Engineer: The target is a Nudix hydrolase domain-containing protein from Exiguobacterium.

Target sequence: MDLTFTVNQKKLNIRAVALLIQDGHLLIHRQGEDDFWSLPGGRVQFGESGAKAIEREILEELGQSIEPPVFRFLHENFFEYADHQFHELGMFYEVVCREPLPLSTEDFYGPESEGLTYCFVPFDKLDQYTLYPGELSKMLQTNMFPTLLTNDI

Starting nanobody, numbered sequentially along the chain: EVQLVESGGGLVQPGGSLRLSCAASGRAIHYRVLAWYRQAPGKGRELVAGIDPDGDTLYADSVKGRFTISRDNAKNTLYLQMNSLRPEDTAVYYCVAVQGEGSLFFLTFAEENGYWGQGTLVTVSS

In silico complex, binder last:
């Protein structure tokens, strides 16, 4: 059971998000040829830690086992849309695959049934991509992570 | 490439019902959030309902309890069952496939980054 709730037009989601890093490159993905890129991850299930959620999601998406993930920061995202209030908590983990993926700055593809396109991007070029949250480029280039990142707009 | 084609619009009397359909095609459409938006004459586009890949839904207050969004992933088809129609429901209805992950959060980017159909007109009048 995913940790997502809706009560009186208020939605709460809890997610685990992977900063999958290889040789100064971050793995990002998108559906098909979308303009918007995002990070691997997914909703945390009831009774599951964020670290276990990441282990599960990376195995499902990439067929890879990972070293123990390292927690980096919590992202709080507050927003309103269509008279609904959203509160999203994202646990961001640094992730290293036990066996390195082939490093490619060209697009490569996950399982056809998922329709995901992947790319490794050097930290200093992340600003060239529409990627959420936008603060990631600076965090990765400086290797400075806040304990908490809050977006409330 | 994502392509969306709406159908099922028309003229209906107040209190009546219509069912809109949206035939969706494209890479892995069943992993996307899909939504219905509408635009009444002289007004901006507004969300009517959204549905994520797992069947979690979001409804505008003005339609809650009267409209039902659903999807058939085997046919890549999105539906909107509209009951108890009112004159204020008169609008062009658009099918939208949302970019990003299959979370309803990404509806916040639908107007800027979504894939939009051409729309189907619903007119509710006597």
């Amino acid at each position: 059971m995913d940790l997502t709730f809706t009560v009186n037009q208020k939605k709460l989601n809890i997610r685990a998000v992977a900063l999958l890093i290889q040789d100064g490159h971050l793995l990002i993905h998108r559906q098909g040829e979308d303009d918007f890129w995002s990070l691997p991850g997914g909703r945390v299930q009831f009774g599951e830690s964020g670290a276990k959620a990441i282990e599960r999601e990376i195995l499902e998406e990439l067929g890879q086992s990972i070293e123990p993930p390292v927690f980096r920061f919590l992202h709080e995202n507050f927003f309103e849309y269509a008279d609904h209030q959203f509160h999203e908590l994202g646990m961001f983990y640094e992730v290293v695959c036990r066996e390195p993926l082939p490093l490619s700055t060209e697009d490569f593809y996950g399982p056809e049934s998922e329709g995901l396109t992947y790319c490794f991007v050097p930290f200093d070029k992340l600003d060239q991509y529409t990627l959420y949250p936008g603060e990631l480029s600076k965090m990765l280039q400086t290797n400075m992570f806040p304990t908490l990142l809050t977006n409330d707009i | 490439e994502v392509q969306l084609v709406e159908s099922g619009g028309g003229l209906v009397q107040p209190g009546g019902s219509l069912r809109l359909s949206c035939a969706a095609s494209g890479r892995a459409i069943h992993y996307r959030v899909l939504a219905w938006y509408r635009q009444a004459p002289g007004k901006g586009r507004e969300l009517v309902a959204g549905i994520d890949p797992d069947g979690d839904t979001l409804y505008a207050d003005s339609v809650k309890g009267r409209f039902t969004i659903s999807r058939d992933n085997a046919k890549n088809t999105l539906y909107l069952q509209m009951n108890s129609l009112r004159p204020e429901d008169t609008a062009v209805y658009y099918c939208v496939a949302v970019q990003g992950e299959g979370s309803l959060f990404f509806l916040t980017f639908a107007e800027e980054n979504g894939y939009w159909g051409q729309g189907t007109l619903v007119t509710v009048s006597s």

Analyst: All structures and binding effects here are computed predictions, not laboratory measurements.

Engineer: Predict the consequence of Q99R+E101G+N113F for target engagement.

Analyst: Probably weaker engagement, so the starting design remains our template. In the binder's CDR3 loop, Gln99 hydrogen-bonds to the backbone of target Asp35 and Phe36, Glu101 forms a salt bridge with target Arg15, and Asn113 grazes target Asp35. The mutant has no reliable modelled placement. Losing those polar links may matter, but no single swap can be blamed.

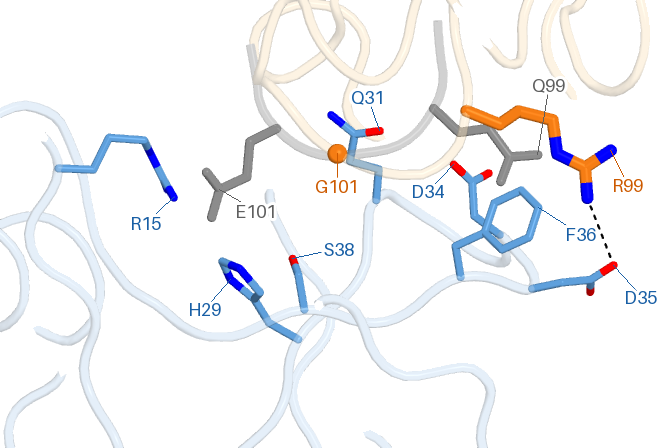
Q99R+E101G near target Arg15, Asp35 and Phe36, with old side chains gray, new ones orange and target residues blue. Dashes in these pictures mark polar contacts in a single prediction; the discussion ignores those that don't recur across predictions.

Engineer: Any binding penalty from G100R+S103G+Y115F?

Analyst: Yes, a predicted penalty. The binder's CDR3 hydrogen-bonds to target Asp34 through Tyr115 and the Gly100 backbone, while Ser103 only brushes target Glu88. Phenylalanine lacks tyrosine's hydroxyl, and arginine needs much more room than glycine, so either could disturb the hold on Asp34. The mutant's own contacts are too uncertain to say.

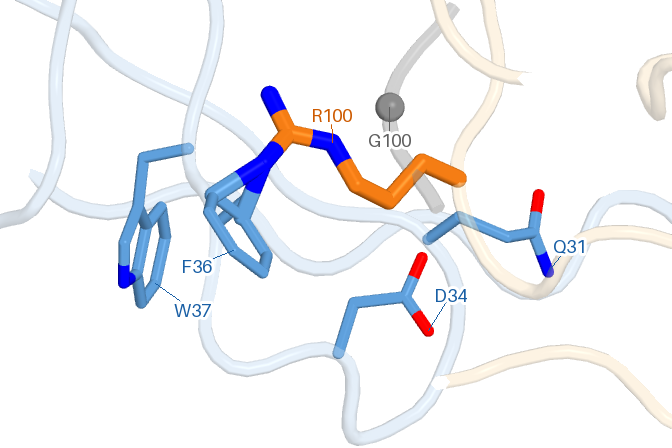
G100R beside target Gln31, Asp34, Phe36 and Trp37.

Engineer: How does Y31H+R32Y+F105V alter the way the binder recognises the target?

Analyst: Recognition is predicted to worsen. In the template's CDR1, Tyr31 rests against target Ser113 and Glu114, and Arg32 pairs with target Asp34. In CDR3, Phe105 meets target Phe79. The swaps remove a positive charge and shrink two aromatic side chains, but without a dependable model of the complex, the cause stays open.

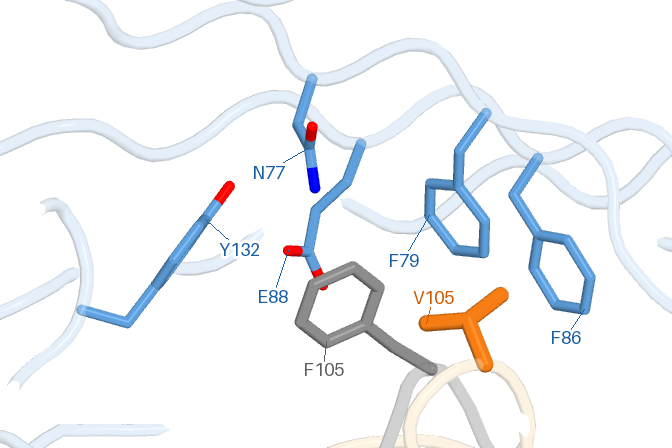
F105V near target Phe79, Glu88 and Tyr132, with the mutant laid onto the template's pose.

Engineer: Is the L104W mutant a weaker or stronger partner for the target?

Analyst: Far stronger, the prediction says, and it becomes the template. Leu104 in CDR3 lies against target Lys11, whereas tryptophan also reaches target Phe86. Its broad ring plausibly covers a surface that leucine leaves exposed. Contacts change elsewhere too: binder Arg27 and Ala28 gain packing, while binder Tyr31 leaves target Glu114, and binder Gln99 and Gly100 lose hydrogen bonds.

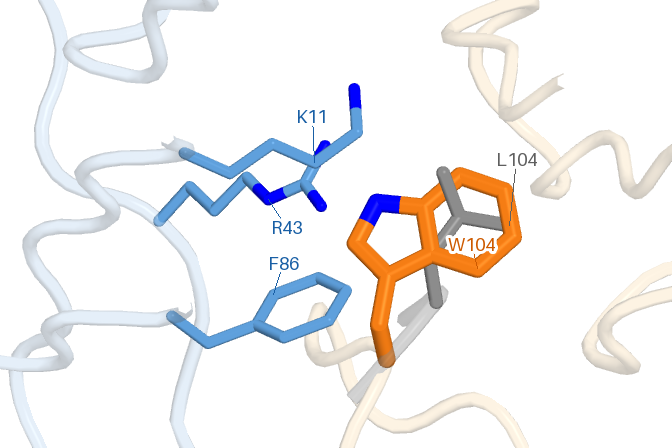
L104W among target Lys11, Arg43 and Phe86.

Engineer: What should H30K do to target engagement?

Analyst: Probably strengthen it, so Lys30 is carried forward. His30 in CDR1 only skims target Glu112 and Glu114, and the lysine finds no stable partner in this model. A positive charge may suit that acidic neighbourhood, though direct contacts don't explain the gain. Elsewhere, binder Gln99 gains hydrogen bonds to target Asp35, while binder Arg27 and Ala28 lose some packing.

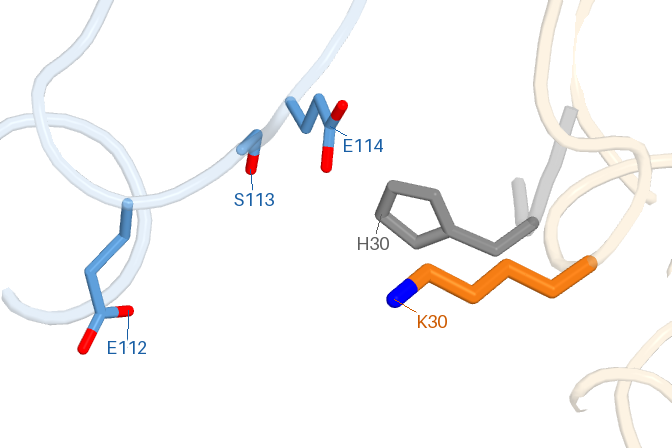
H30K near target Glu112, Ser113 and Glu114.

Engineer: Does A28T+D54Y+F109L carry a binding penalty?

Analyst: None; it's a predicted bonus, and all three swaps enter the template. Asp54 in CDR2 bridges to target Arg43 but sits near the like charge of target Asp2. Tyrosine packs against both, which may relieve repulsion. Thr28 in CDR1 makes only glancing contact, and Leu109 in CDR3 keeps phenylalanine's partners, target Phe36 and Tyr132. No swap can take the credit alone.

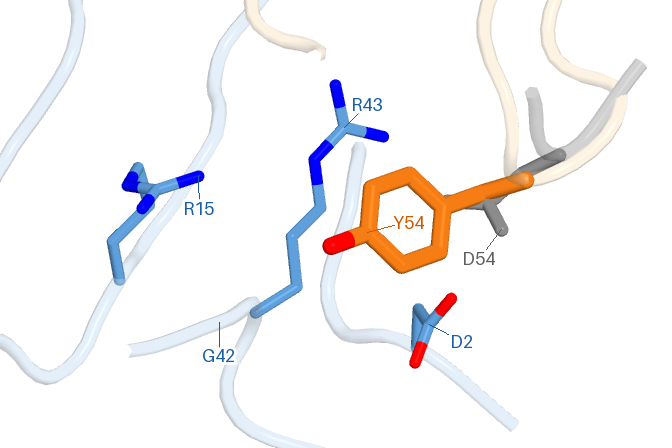
D54Y beside target Asp2, Arg15, Gly42 and Arg43.

Engineer: What happens to recognition with Y31W+G100T+F106Y?

Analyst: It is predicted to worsen sharply. Binder Trp31 preserves tyrosine's contacts with target Gln31 and Glu114. But the template's Gly100 backbone now hydrogen-bonds to target Gln31 and Asp34, and threonine loses those bonds. Binder Tyr106 also keeps target Phe36 while losing target Tyr132. A branched residue may distort the loop at position 100, though the effects aren't separated.

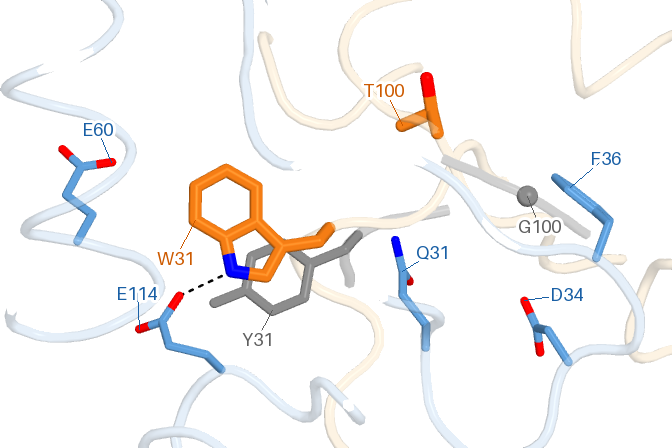
Y31W+G100T near target Gln31, Asp34 and Glu114.

Engineer: Does Y54D+Q99R+E101G make a weaker or stronger partner?

Analyst: Weaker, by the prediction. Binder Asp54 regains its bridge to target Arg43, along with the like charge of target Asp2 nearby. Arg99 trades glutamine's hydrogen bonds and packing for a salt bridge with target Asp35. Gly101 gives up glutamate's bonds to target Arg15 and Ser38. The new charge pairs apparently don't cover the combined losses.

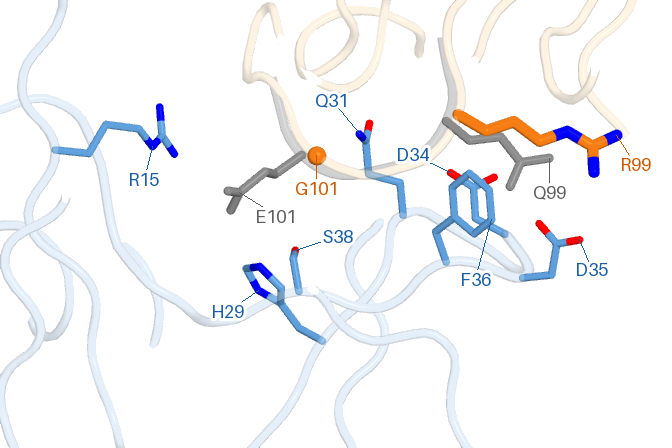
Q99R+E101G among target Arg15, Asp34, Asp35 and Ser38.

Engineer: Predict the effect of D56L on engagement.

Analyst: Probably weaker engagement. Asp56 in the binder's CDR2 forms a salt bridge with target Lys11, while leucine leans on target Thr4 instead. Since this is a lone swap, it suggests that matching the lysine's charge is worth more here than a little hydrophobic contact.

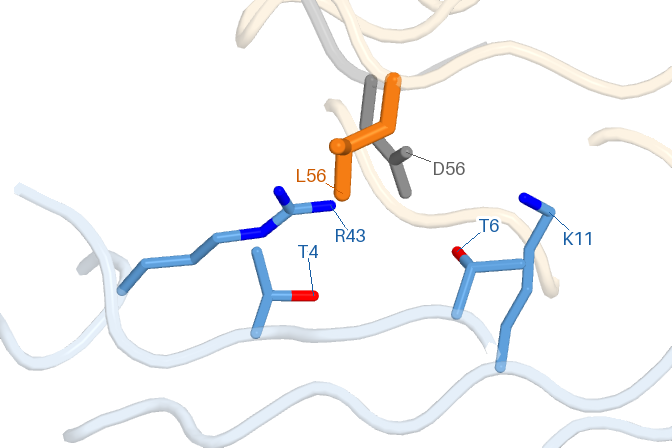
D56L near target Thr4, Thr6, Lys11 and Arg43.

Engineer: Any binding penalty from R32E?

Analyst: Yes, a penalty is expected. Binder Arg32 lies along target Gln31 and pairs with target Asp34. Glutamate hydrogen-bonds to Gln31 but cannot replace the salt bridge. The binder shifts, and its Tyr31 loses a backbone bond to target Gln31. Reversing the charge beside an acidic loop likely unsettles CDR1.

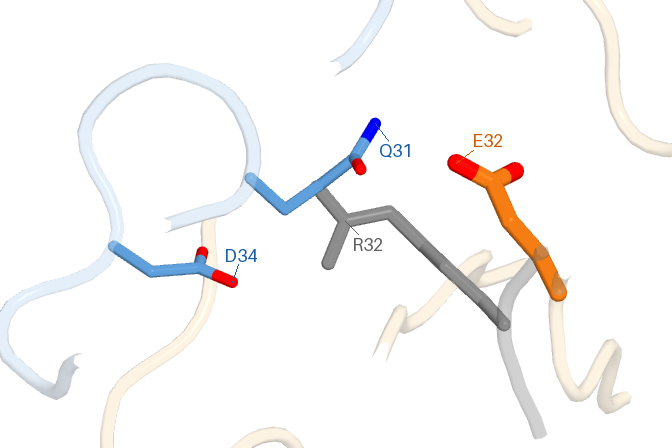
R32E beside target Gln31 and Asp34.

Engineer: How does L58D alter recognition?

Analyst: Modelled recognition gets much worse. Leu58 in CDR2 nestles against target Lys11, His84 and Phe86. Aspartate keeps the first two and adds a hydrogen bond to His84, but loses Phe86. Binder Asp56 also switches from target Lys11 to Arg43. A short, charged side chain seems poorly suited to this partly aromatic patch.

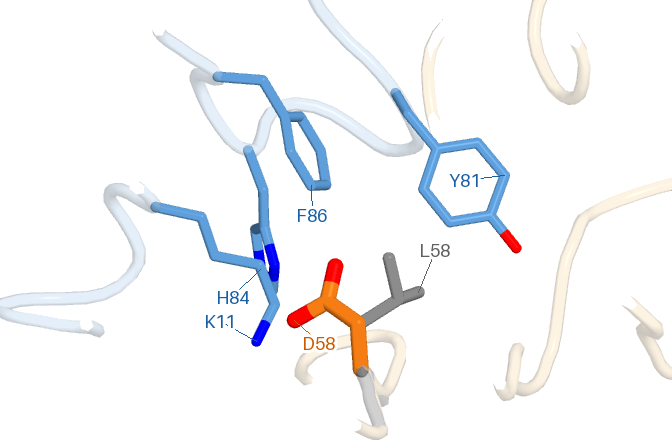
L58D among target Lys11, Tyr81, His84 and Phe86.

Engineer: Is the K30R mutant a weaker or stronger partner?

Analyst: Apparently neither; predicted binding is about the same, so Lys30 stays. In the current template, that lysine forms a salt bridge with target Glu114. Arginine makes no lasting contact yet fares as well, which hints that positive charge in this area matters more than the particular bridge.

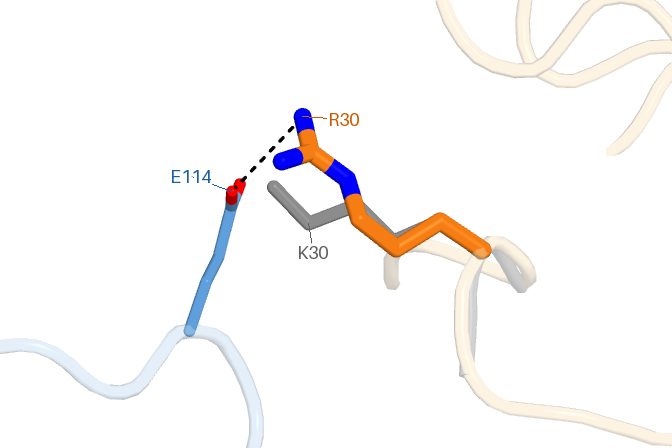
K30R near target Glu114.

Engineer: What would G100W mean for engagement?

Analyst: Probably far weaker engagement. The binder loses the Gly100 backbone bonds to target Gln31 and Asp34, and tryptophan lies against target Arg43 instead. Binder Tyr54 comes away from target Asp2 and Arg43, and binder Lys30 from target Glu114. The loop seems unable to take this bulk without disrupting other contacts.

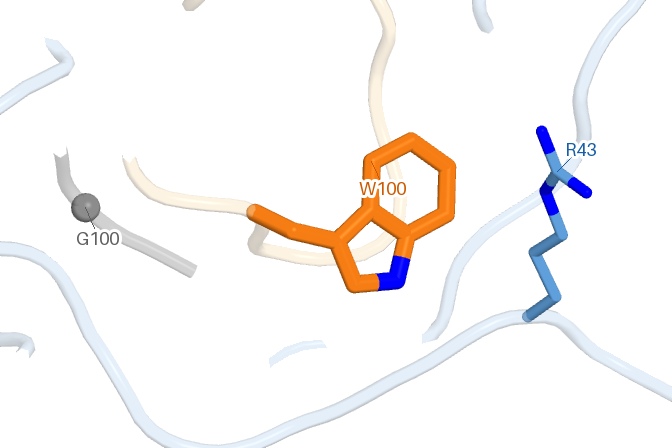
G100W beside target Arg43, with the template laid onto the mutant's pose.

Engineer: Is there a binding cost to Y31W+G100T+N113D?

Analyst: Yes, a large predicted cost. Binder Trp31 adds packing with target Glu60 and Leu116, Asp113 keeps asparagine's contact with target Phe36, and binder Glu101 and Gly102 gain hydrogen bonds. Yet Thr100 again loses the bonds to target Gln31 and Asp34, and neighbouring Gln99 loses contacts too. Every mutant replacing Gly100 fares worse, though only G100W isolates that position.

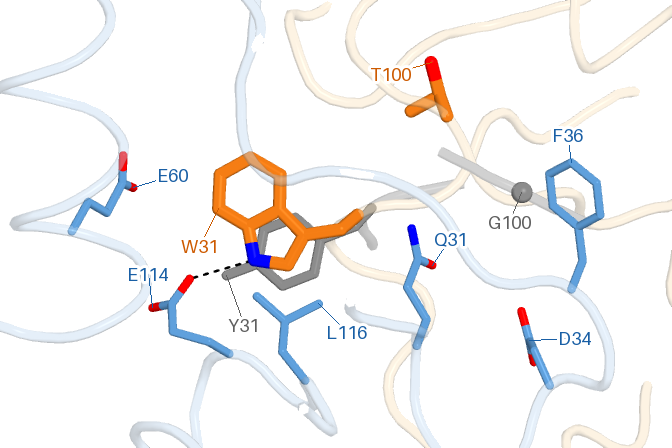
Y31W+G100T near target Gln31, Asp34, Glu60, Glu114 and Leu116.

Engineer: How does F106E change recognition of the target?

Analyst: Recognition is expected to worsen. Phe106 in CDR3 sits against target Phe36 and Tyr132, whereas glutamate finds no consistent contact. Those rings presumably favor a nonpolar neighbour and offer little to repay stripping water from a charged group.

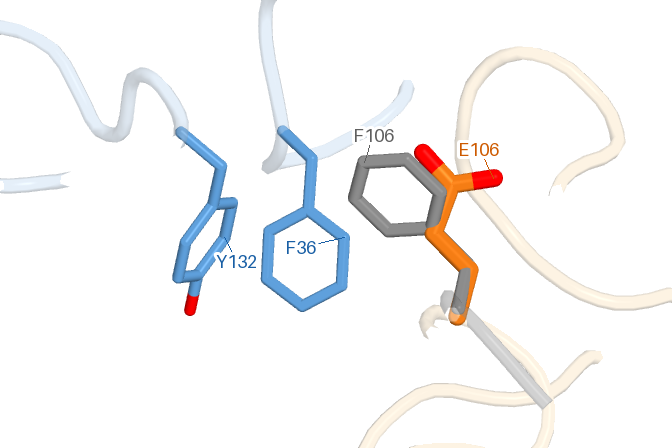
F106E beside target Phe36 and Tyr132.

Engineer: Is L58H a weaker or stronger partner for the target?

Analyst: Much weaker, it appears from the prediction. Histidine retains target His84 but loses leucine's contacts with target Lys11 and Phe86, and binder Asp56 again moves to target Arg43. Both polar replacements thus lose Phe86 and the neighbouring bridge to Lys11, suggesting that leucine supplies packing and helps position CDR2.

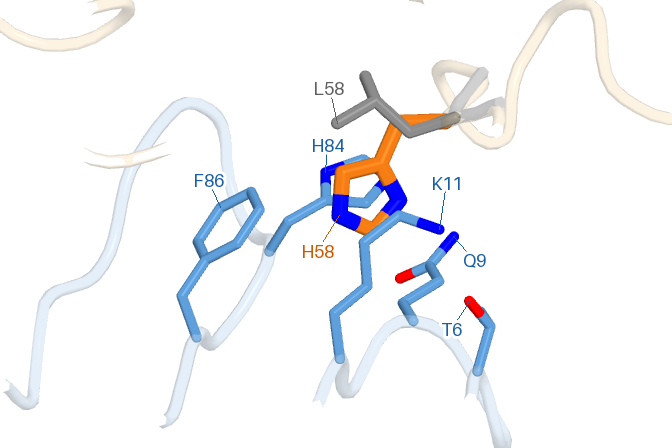
L58H among target Lys11, His84 and Phe86.

Engineer: Predict the consequence of W104N for engagement.

Analyst: Probably far weaker engagement. The template's Trp104 touches target Lys11, Phe79 and Phe86, and its backbone hydrogen-bonds to target Glu88. With asparagine, the binder cannot be placed reliably. Together with the leucine comparison, this points to a need for a large hydrophobic surface here.

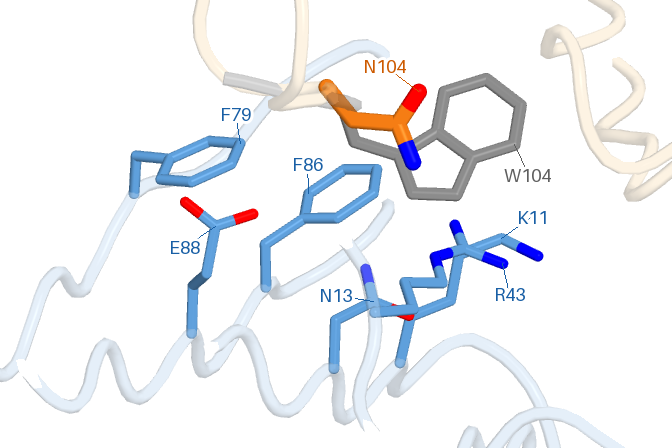
W104N near target Lys11, Phe79, Phe86 and Glu88.

Engineer: Which design comes out best overall?

Analyst: The template carrying A28T+H30K+D54Y+L104W+F109L. It is predicted to bind far better than the start, with a confidently modelled interface.

Final sequence: EVQLVESGGGLVQPGGSLRLSCAASGRTIKYRVLAWYRQAPGKGRELVAGIDPYGDTLYADSVKGRFTISRDNAKNTLYLQMNSLRPEDTAVYYCVAVQGEGSWFFLTLAEENGYWGQGTLVTVSS

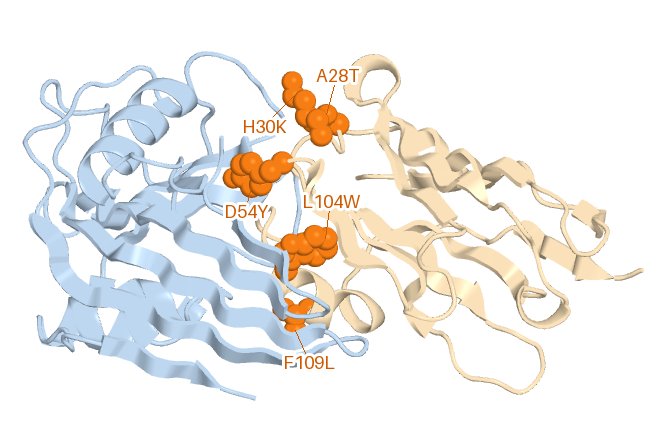
The whole final complex, with the target pale blue, the binder pale orange and side chains that differ from the start as orange spheres.

Engineer: What does this target want from a binder?

Analyst: The predictions favor hydrophobic side chains on two patches. Binder Trp104 and Leu58 cover the strands around target Lys11 and Phe86, while binder Phe106 and Leu109 meet target Phe36 and Tyr132. They also favor glycine at binder position 100, where the backbone bonds to target Gln31 and Asp34.

Around these, they favor complementary charges: binder Arg32 for target Asp34, binder Asp56 for target Lys11, and lysine or arginine at position 30 near target Glu114. Binder Tyr54, Gln99 and Glu101 look useful too, though that evidence comes only from combined swaps.

They argue against polar or charged replacements at binder positions 58, 104 and 106, added bulk at 100, a reversed charge at 32 and removal of the charge at 56.